Side-chain swaps in a nanobody against an archaeal DUF3892 protein

The starting design was a 126-residue nanobody (VHH), modelled against strands and loops of a DUF3892 domain-containing protein from Archaea. All structures and binding outcomes here were estimated by computation, and none was measured.

Target sequence: MAKWADYLISEVKYGKNHLIEEVKFHTDVDGVISEPKMVDRSQIAHNVKNGKTYRIIFHSLKGWKLGNLINVLRVSGDYFIRIDKNKVDRDFLGQIPEF

Starting design: EVQLVESGGGLVQAGGSLRLFCAASGFTISDSLMAWLRQAPGKRREWVADIISSGDANYADSVKDRFTISRDNAKNTVSLQMNSLKPEDTAIYFCARLVLGPISPNSRGGRFKIYWGQGTQVTVSS

Co-folded model of the target and the binder:
């Protein structure tokens, strides 16, 4: 079976300068979506650098829907985590719930 | 009944272009994530591109800037424009629909299901 992403992000906590502090993420184990776990910004960037993929999921009245893949973009010697390709000095995971 | 039928594959020389089509029936394509995957001989299926319900597209690094996924909601079709083709793009290309089931607030699980077409062969000669 094809796997759309290694990790699915359902919620985000932004901290200073609109950088991700933590996310709630899930895994897909043989078609079953796991309970959420927490991971911080540096671990997300590390996992992406090592070939892991993250995708947003969001809730609708008819259930959960799959959203965009996450990109780690280099800007002025730093990195930023975004669902788009805009090279700006802020993280952005779209309109998923904040905690 | 959900059905996905791919077409547009064939033999093309390196540097050439092909456009693949996926005709969907039994559901409205804008309600789901629609994807193209490919399988080269002796390899696992790999994700190539997808288009989510909002219309945003995502691509594997290996095809970024060469391939374009699009959809036509009126015709209920998804297409994949493939440019600057390389021999390593040789594969059977599959159209897929991914439906993600509910994920409870208490993480009591959702399930997803993948619907596949039969695939269309793309062969890129050097």
């Amino acid at each position: 079976m094809a796997k759309w992403a290694d990790y699915l992000i359902s919620e985000v906590k932004y901290g200073k300068n609109h950088l991700i502090e933590e996310v709630k993420f899930h895994t897909d184990v043989d078609g079953v979506i796991s309970e959420p776990k927490m991971v911080d910004r540096s671990q997300i960037a590390h996992n992406v650098k090592n070939g892991k993929t993250y995708r947003i999921i969001f809730h609708s009245l008819k259930g959960w829907k799959l959203g965009n893949l996450i990109n780690v973009l280099r800007v002025s010697g730093d990195y930023f985590i975004r669902i788009d390709k805009n090279k700006v000095d802020r993280d952005f995971l779209g309109q998923i719930p904040e905690f | 009944e959900v059905q996905l039928v791919e077409s547009g594959g064939g033999l093309v020389q390196a540097g050439g272009s092909l456009r693949l089509f996926c005709a969907a029936s039994g559901f409205t394509i804008s309600d789901s994530l629609m994807a193209w995957l490919r399988q080269a001989p002796g390899k696992r299926r790999e994700w190539v591109a997808d288009i989510i319900s909002s219309g945003d597209a995502n691509y594997a690094d290996s095809v970024k800037d060469r391939f374009t996924i699009s959809r036509d909601n009126a015709k209920n079709t998804v297409s994949l424009q493939m440019n600057s083709l390389k021999p390593e793009d040789t594969a059977i290309y599959f159209c897929a629909r991914l439906v993600l089931g509910p994920i409870s607030p208490n993480s009591r699980g959702g399930r997803f299901k993948i619907y596949w077409g039969q695939g269309t062969q793309v062969t890129v000669s050097s």

Numbering runs sequentially along each chain, without an antibody scheme, and every swap was in the binder. The binder's L33, A35, L37, W47, L98 and I114 gathered around target W4. In CDR2, D50 formed a salt bridge with target R55, while D56 and N58 hydrogen-bonded to target N68. In CDR3, L100, I103 and F112 lay against target I33. This design was the first running best.

1. The first candidate swapped I to L at position 52, A to Y at 96 and F to L at 112. I52 had touched target G67 and N68, A96 had no steady partner, and F112 had met target D28, G31 and I33. Relative to the running best, the swaps made the predicted interaction weaker. No reliable pose emerged, and no single swap could be blamed.

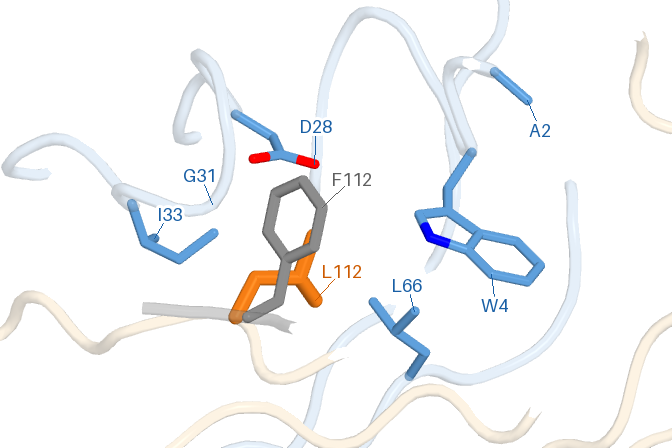
F to L at position 112, with the old side chain gray, the new one orange and target residues, including D28, G31 and I33, blue. Here and below, any dashes link polar atoms that lie close in one sampled model; a bond that most other predictions lack is treated as absent in the text.

2. Next came N to Y at position 58 and L to D at 98. N58 had hydrogen-bonded to target N68 and the L69 backbone, and L98 had rested on target W4 and L66. This candidate's computed binding was weaker than that of the running best. Its placement was uncertain, but losing the amide's hydrogen bonds or burying a charge could each have been costly.

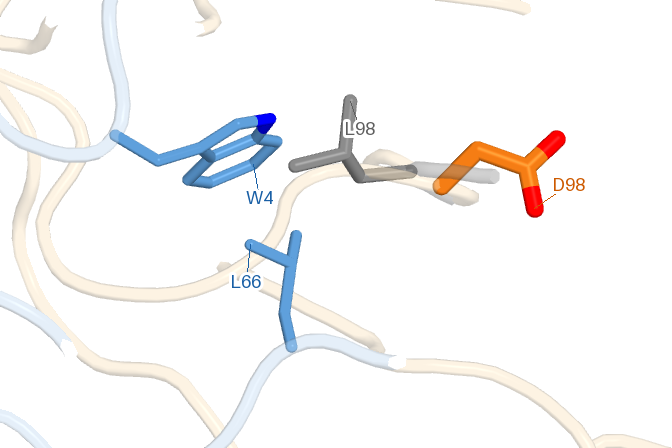
L to D at position 98, laid onto the earlier pose beside target W4 and L66.

3. A single swap, L to W at position 100, replaced a leucine lying among target I33, I57, W64 and L66. In the computational screen, it was judged likely to weaken binding, though doubt remained. No dependable pose was found, and the indole may have been too bulky for this site.

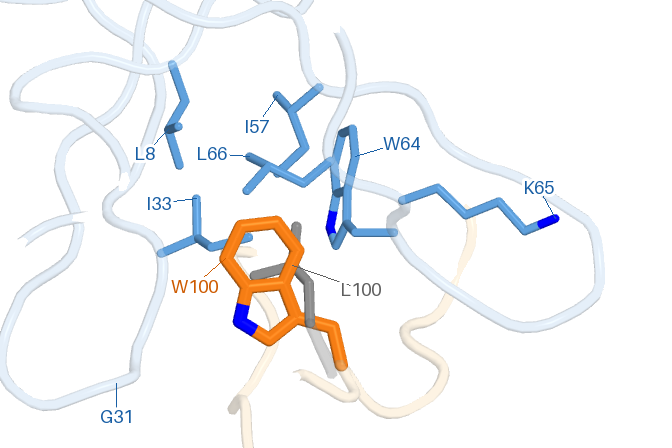
L to W at position 100, with target I33, I57, W64 and L66.

4. The swap of I to T at position 103 altered a side chain touching target I33 and W64. Binding was expected to stay about level with the running best, and the swap was not kept. Threonine only grazed target W64, suggesting that the isoleucine's contacts had contributed little.

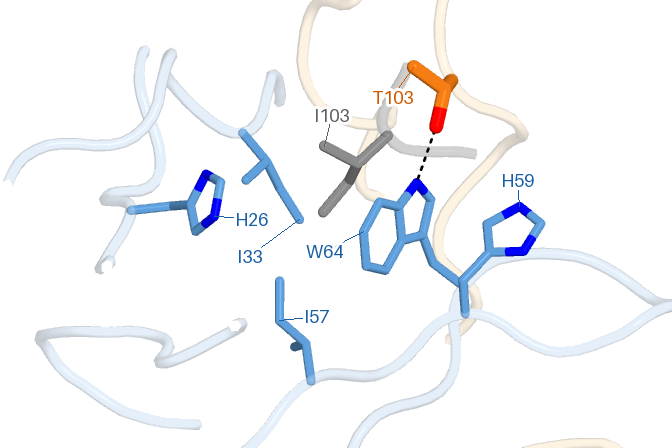
I to T at position 103, with target I33, I57 and W64.

5. This candidate combined G to S at position 101, S to L at 107 and F to Q at 112. G101 had brushed target W64, S107 had met target E35, and F112 had lain against target D28, G31 and I33. It behaved in the prediction as a compromised binder, with no clear placement. Trading an aromatic ring for a polar amide was one possible cause.

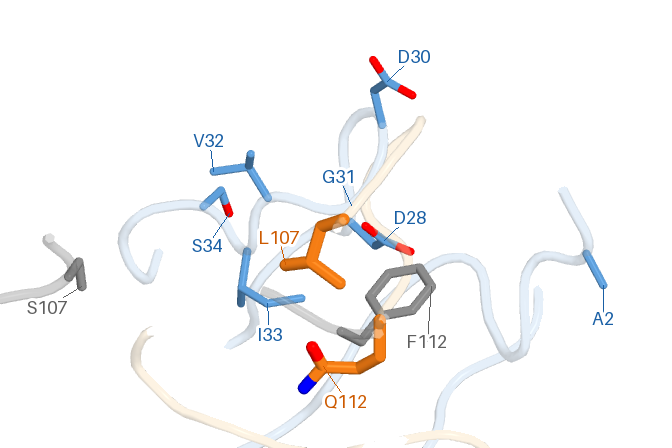
F to Q at position 112 and S to L at 107, laid onto the earlier pose near target D28, G31 and I33.

6. The swap of F to W at position 112 enlarged the ring facing target D28, G31 and I33. Relative to the running best, it made the modelled interaction weaker. The pose was unresolved, but this lone change suggested that the site depended on the ring's size and shape as well as its aromatic character.

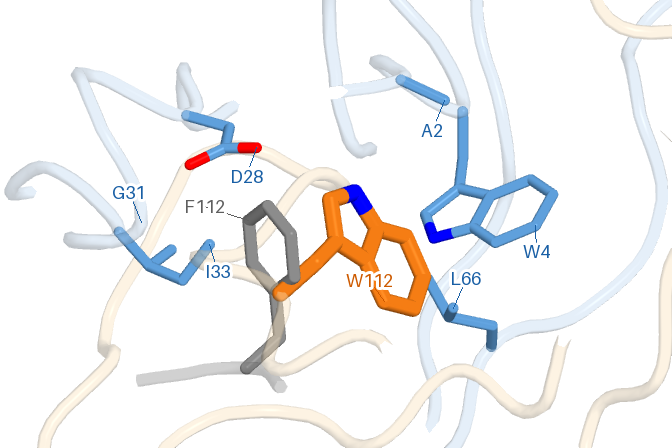
F to W at position 112, laid onto the earlier pose near target W4, D28, G31 and I33.

7. Three swaps came together: N to F at position 58, A to I at 96 and I to L at 103. N58 had bonded to target N68 and L69, A96 had no steady contact, and I103 had touched target I33 and W64. Binding was computed to be weaker than that of the running best. No trustworthy pose explained this, although phenylalanine could not have supplied the amide's hydrogen bonds.

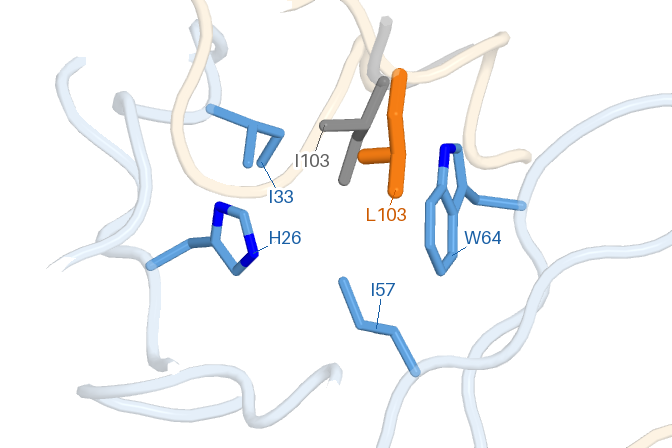
I to L at position 103, laid onto the earlier pose near target I33 and W64.

8. The next candidate carried I to L at position 52, L to I at 100 and G to L at 110. I52 had touched target G67 and N68, L100 had met target I33, I57, W64 and L66, and G110 had shared a backbone hydrogen bond with target I33. The combination was predicted to strengthen binding greatly and became the running best. L52 kept the same partners, and I100 exchanged target I57 for K65. L110 kept the backbone bond and added packing against target I33 and W64, which binder I103 gave up. Covering that hydrophobic patch from position 110 plausibly helped, though no swap was tested alone.

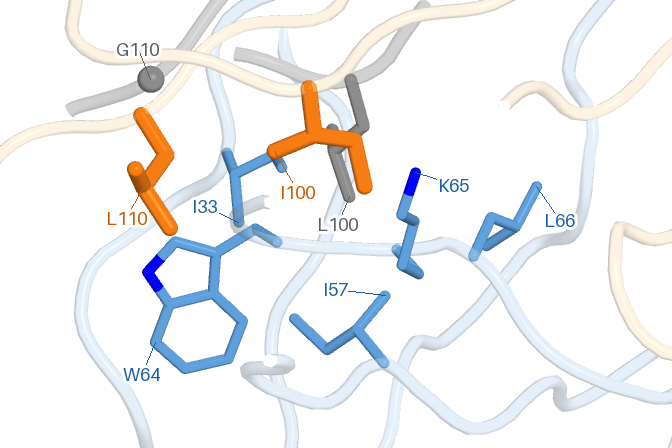
L to I at position 100 and G to L at 110, with target I33, W64, K65 and L66.

9. The swap of L to Y at position 52 replaced the leucine against target G67 and N68. Binding was expected to decrease sharply relative to the running best. The binder could not be placed reliably, perhaps because a position so close to the target backbone left little room for a ring.

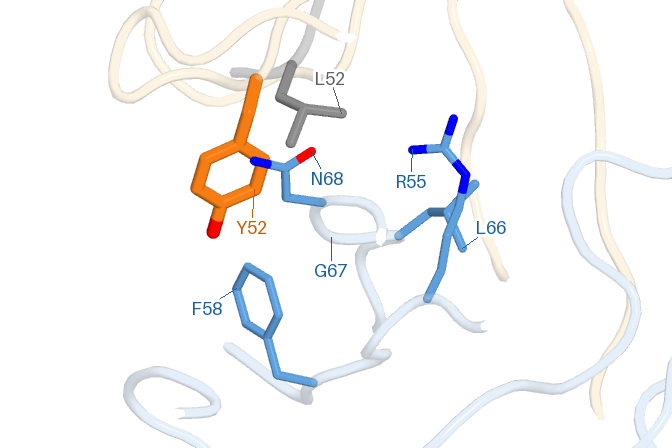
L to Y at position 52, with target R55, G67 and N68.

10. This candidate swapped D to I at position 31, L to V at 33 and F to P at 112. In the running best, D31 formed a salt bridge with target K62, and L33 touched target W4 and L66. F112 now reached target W4, L8 and L66 as well, and bonded to the target G31 backbone. The candidate was modelled as a severely compromised binder, without a settled pose. Isoleucine could not form the salt bridge, and proline lacked both an aromatic ring and a backbone NH, so several losses may have combined.

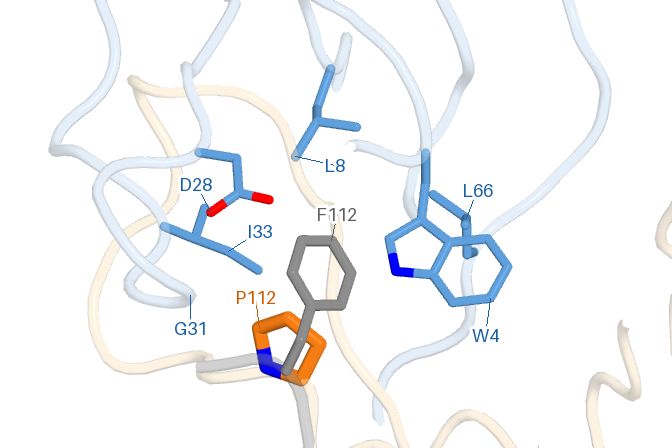
F to P at position 112, laid onto the earlier pose near target W4, L8, G31 and I33.

11. Next came D to N at position 50, N to R at 58 and L to H at 110. D50 had paired with target R55, N58 with target N68 and L69, and L110 with target I33 and W64. Relative to the running best, the swaps made the predicted interaction far weaker. The geometry was uncertain, but removing an acid and adding a base near target R55 may have hurt, as may a more polar side chain at 110.

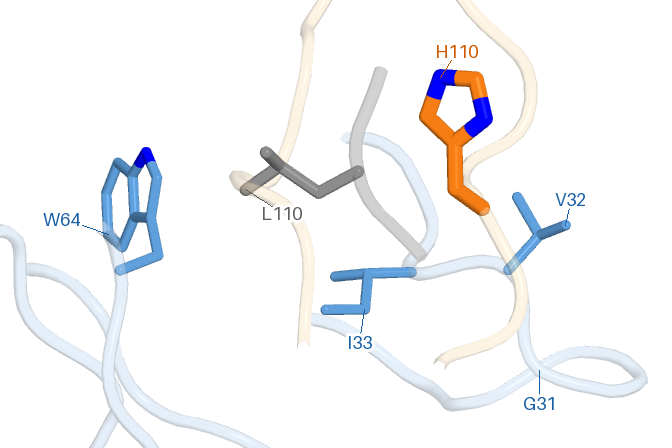
L to H at position 110, laid onto the earlier pose near target I33 and W64.

12. The swap of L to F at position 52, beside target G67 and N68, accompanied two reversions, I to L at 100 and L to G at 110, both beside target I33 and W64. Computed binding was far weaker than that of the running best. The binder sat differently: F52 met target H59 and P97, L100 met target H26, I33, I57 and W64, and the backbone bond of G110 moved to target W64. A ring at 52 and the missing leucine at 110 were both plausible causes.

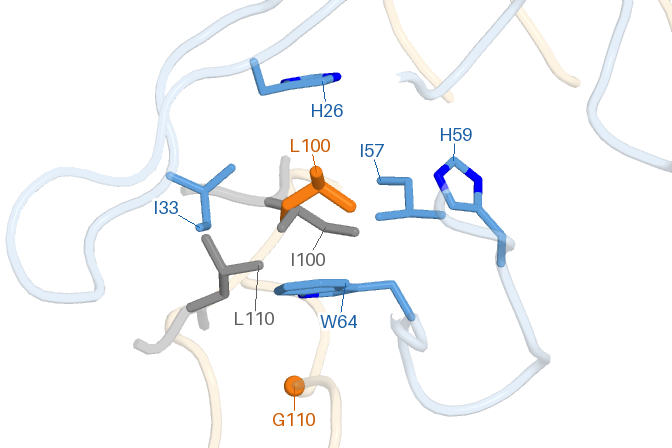
I to L at position 100 and L to G at 110, with the old binder laid onto the new pose near target H26, I33 and W64.

13. The swap of N to G at position 106 changed a CDR3 residue with no steady target contact. In the screen, it was predicted to strengthen binding, and it joined the running best. Glycine had no steady partner either, although binder R111 now touched target G31. The contacts explained little, but glycine may have eased the loop into a suitable shape.

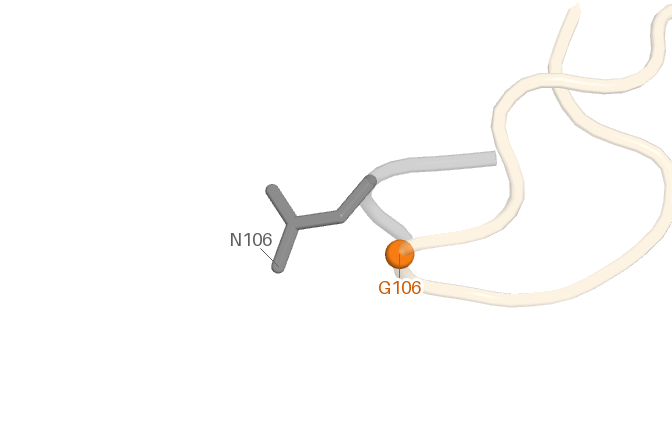
N to G at position 106, with no target residue close enough to be drawn.

14. This candidate combined D to S at position 31, D to I at 50 and L to I at 98. The aspartates had formed salt bridges with target K62 and R55, respectively, and L98 had touched target W4 and L66. Binding was expected to fall steeply relative to the running best. S31 retained a backbone hydrogen bond to target K65, while I50 and I98 met only target W4. Binder N58 gained a bond to target R55 but lost one to L69. Losing both salt bridges probably contributed.

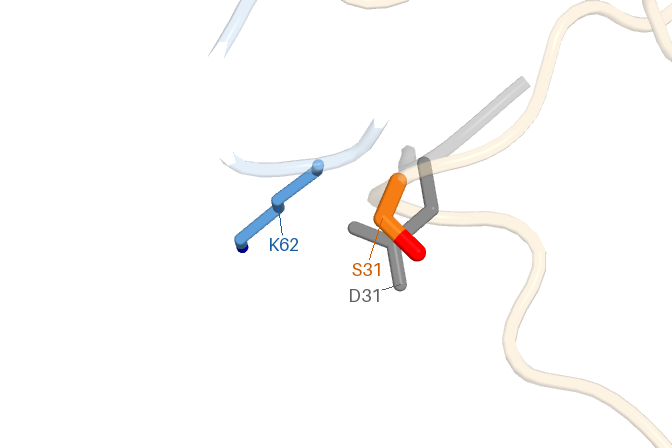
D to S at position 31, with target K62.

15. The swaps L to W at position 33 and F to M at 112 changed two residues that both touched target W4 and L66. The candidate behaved in the model as a much poorer binder. W33 kept those partners, whereas M112 held target W4, L8, I33 and the G31 backbone bond but no longer packed against D28, G31 or L66. Thinner coverage at 112 or crowding at 33 could have been responsible.

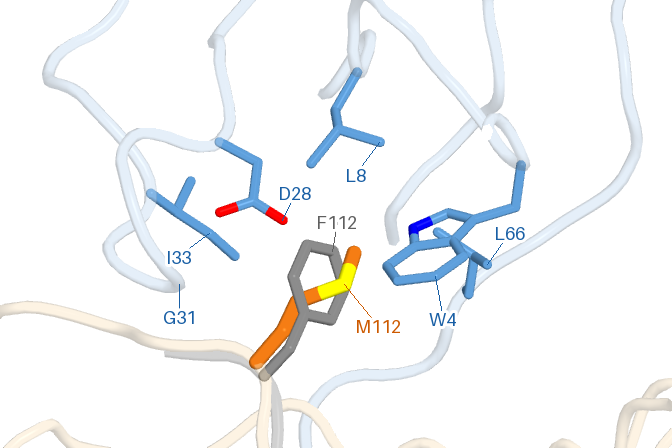
F to M at position 112, with target W4, L8, D28, G31, I33 and L66.

16. The next swaps were Y to R at position 59, I to V at 100 and L to M at 110. Y59 had grazed target L69, I100 had met target I33, W64, K65 and L66, and L110 had covered target I33 and W64. Relative to the running best, the predicted interaction became weaker. M110 kept the leucine's contacts, but R59 had no steady partner and V100 reached only target I57 and W64. Valine may have been too short to span the patch.

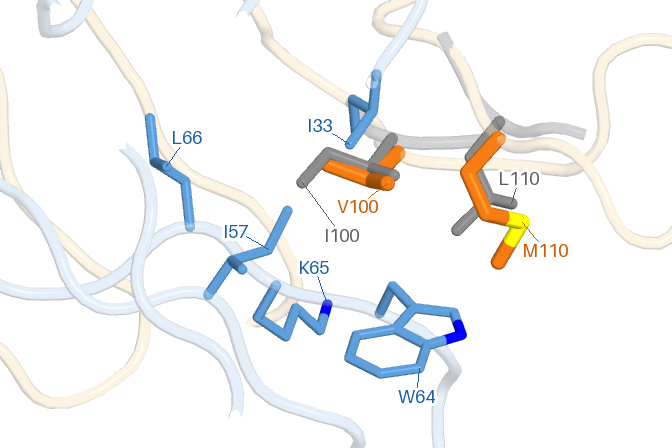
I to V at position 100 and L to M at 110, with target I33, I57, W64 and L66.

17. This candidate swapped L to W at position 33 and A to W at 35. Both old residues had touched target W4, and L33 also target L66. Its computed binding was far weaker than that of the running best. The tryptophans kept those partners, but binder N58 lost its bond to target L69, and L98 and I100 lost target L66 and K65, respectively. The added bulk probably pushed neighbouring contacts apart.

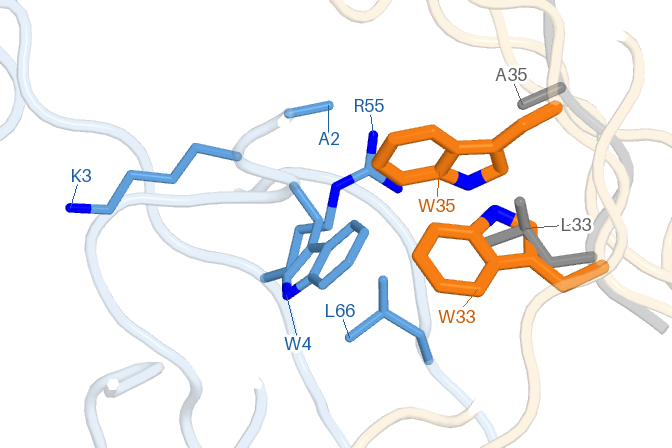
L to W at position 33 and A to W at 35, with target W4, R55 and L66.

18. Next came D to L at position 31 and L to Y at 98. D31 had engaged target K62 and K65, and L98 target W4 and L66. The pair was predicted to weaken binding greatly. L31 only skimmed the aspartate's partners, and Y98 kept target W4 alone. As in candidate 14, the salt bridge and the contact from position 98 to target L66 disappeared together, so either loss might have mattered.

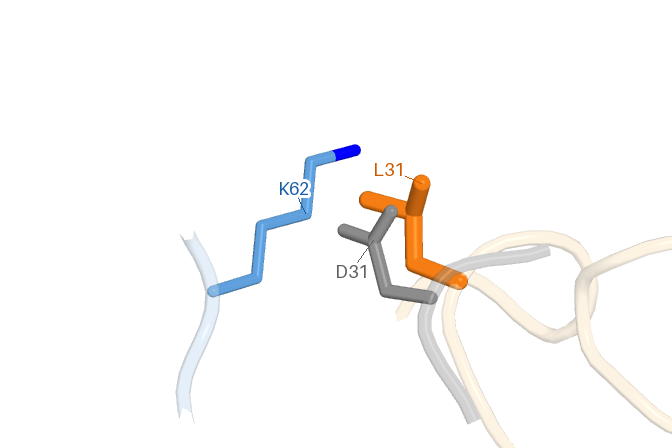
D to L at position 31, with target K62.

19. This candidate swapped V to E at position 99, which had no steady contact, and I to V at 114, which touched target W4. Binding was expected to increase relative to the running best, and both swaps were kept. E99 found no steady partner, and V114 stayed on target W4. Binder L37 gained target M1, and binder R45 formed a backbone hydrogen bond with target A2, while D31 and R111 lost packing against target K62 and G31, respectively. The framework may have settled closer to the target's N terminus, though neither swap could be credited alone.

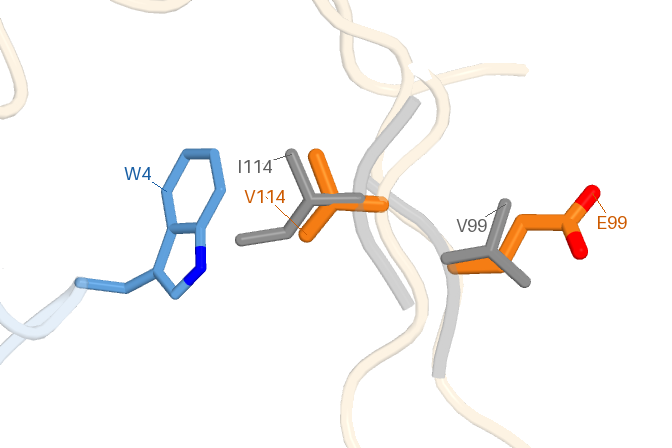
I to V at position 114 and V to E at 99, with target W4.

Candidate 19 was the best design overall, with a confidently modelled interface and far stronger predicted binding than the start. It carried I to L at position 52, V to E at 99, L to I at 100, N to G at 106, G to L at 110 and I to V at 114.

Final design: EVQLVESGGGLVQAGGSLRLFCAASGFTISDSLMAWLRQAPGKRREWVADILSSGDANYADSVKDRFTISRDNAKNTVSLQMNSLKPEDTAIYFCARLEIGPISPGSRGLRFKVYWGQGTQVTVSS

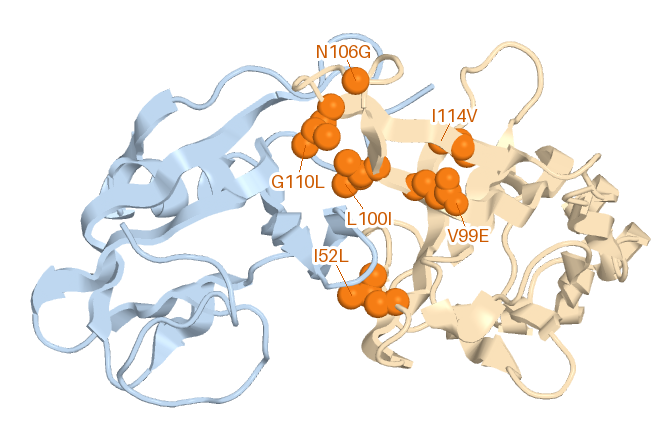
The final complex, with the target pale blue, the binder pale orange and side chains that differ from the start as orange spheres.

The predictions favored a binder that covered the target's hydrophobic W4, I33, W64 and L66 with closely fitting side chains. On the binder, that meant a small residue at 35, aliphatic residues at 33, 98 and 114, isoleucine at 100, leucine at 110 and phenylalanine at 112. Around this core they favored acids at 31 and 50 opposite target K62 and R55, leucine at 52, and hydrogen-bonding side chains at 56 and 58 facing target N68. Backbone bonds from 110 and 112 held CDR3 to target I33 and G31, and glycine at 106 helped without a steady contact of its own.

The predictions disfavored aromatic rings at binder position 52, tryptophan at 112 and probably tryptophan at 100. They also went against every candidate that otherwise replaced F112, removed the acid at 31 or 50, replaced N58 or L98, or put tryptophan at 33 or 35, although those lessons came from combined swaps and were less certain for any one position.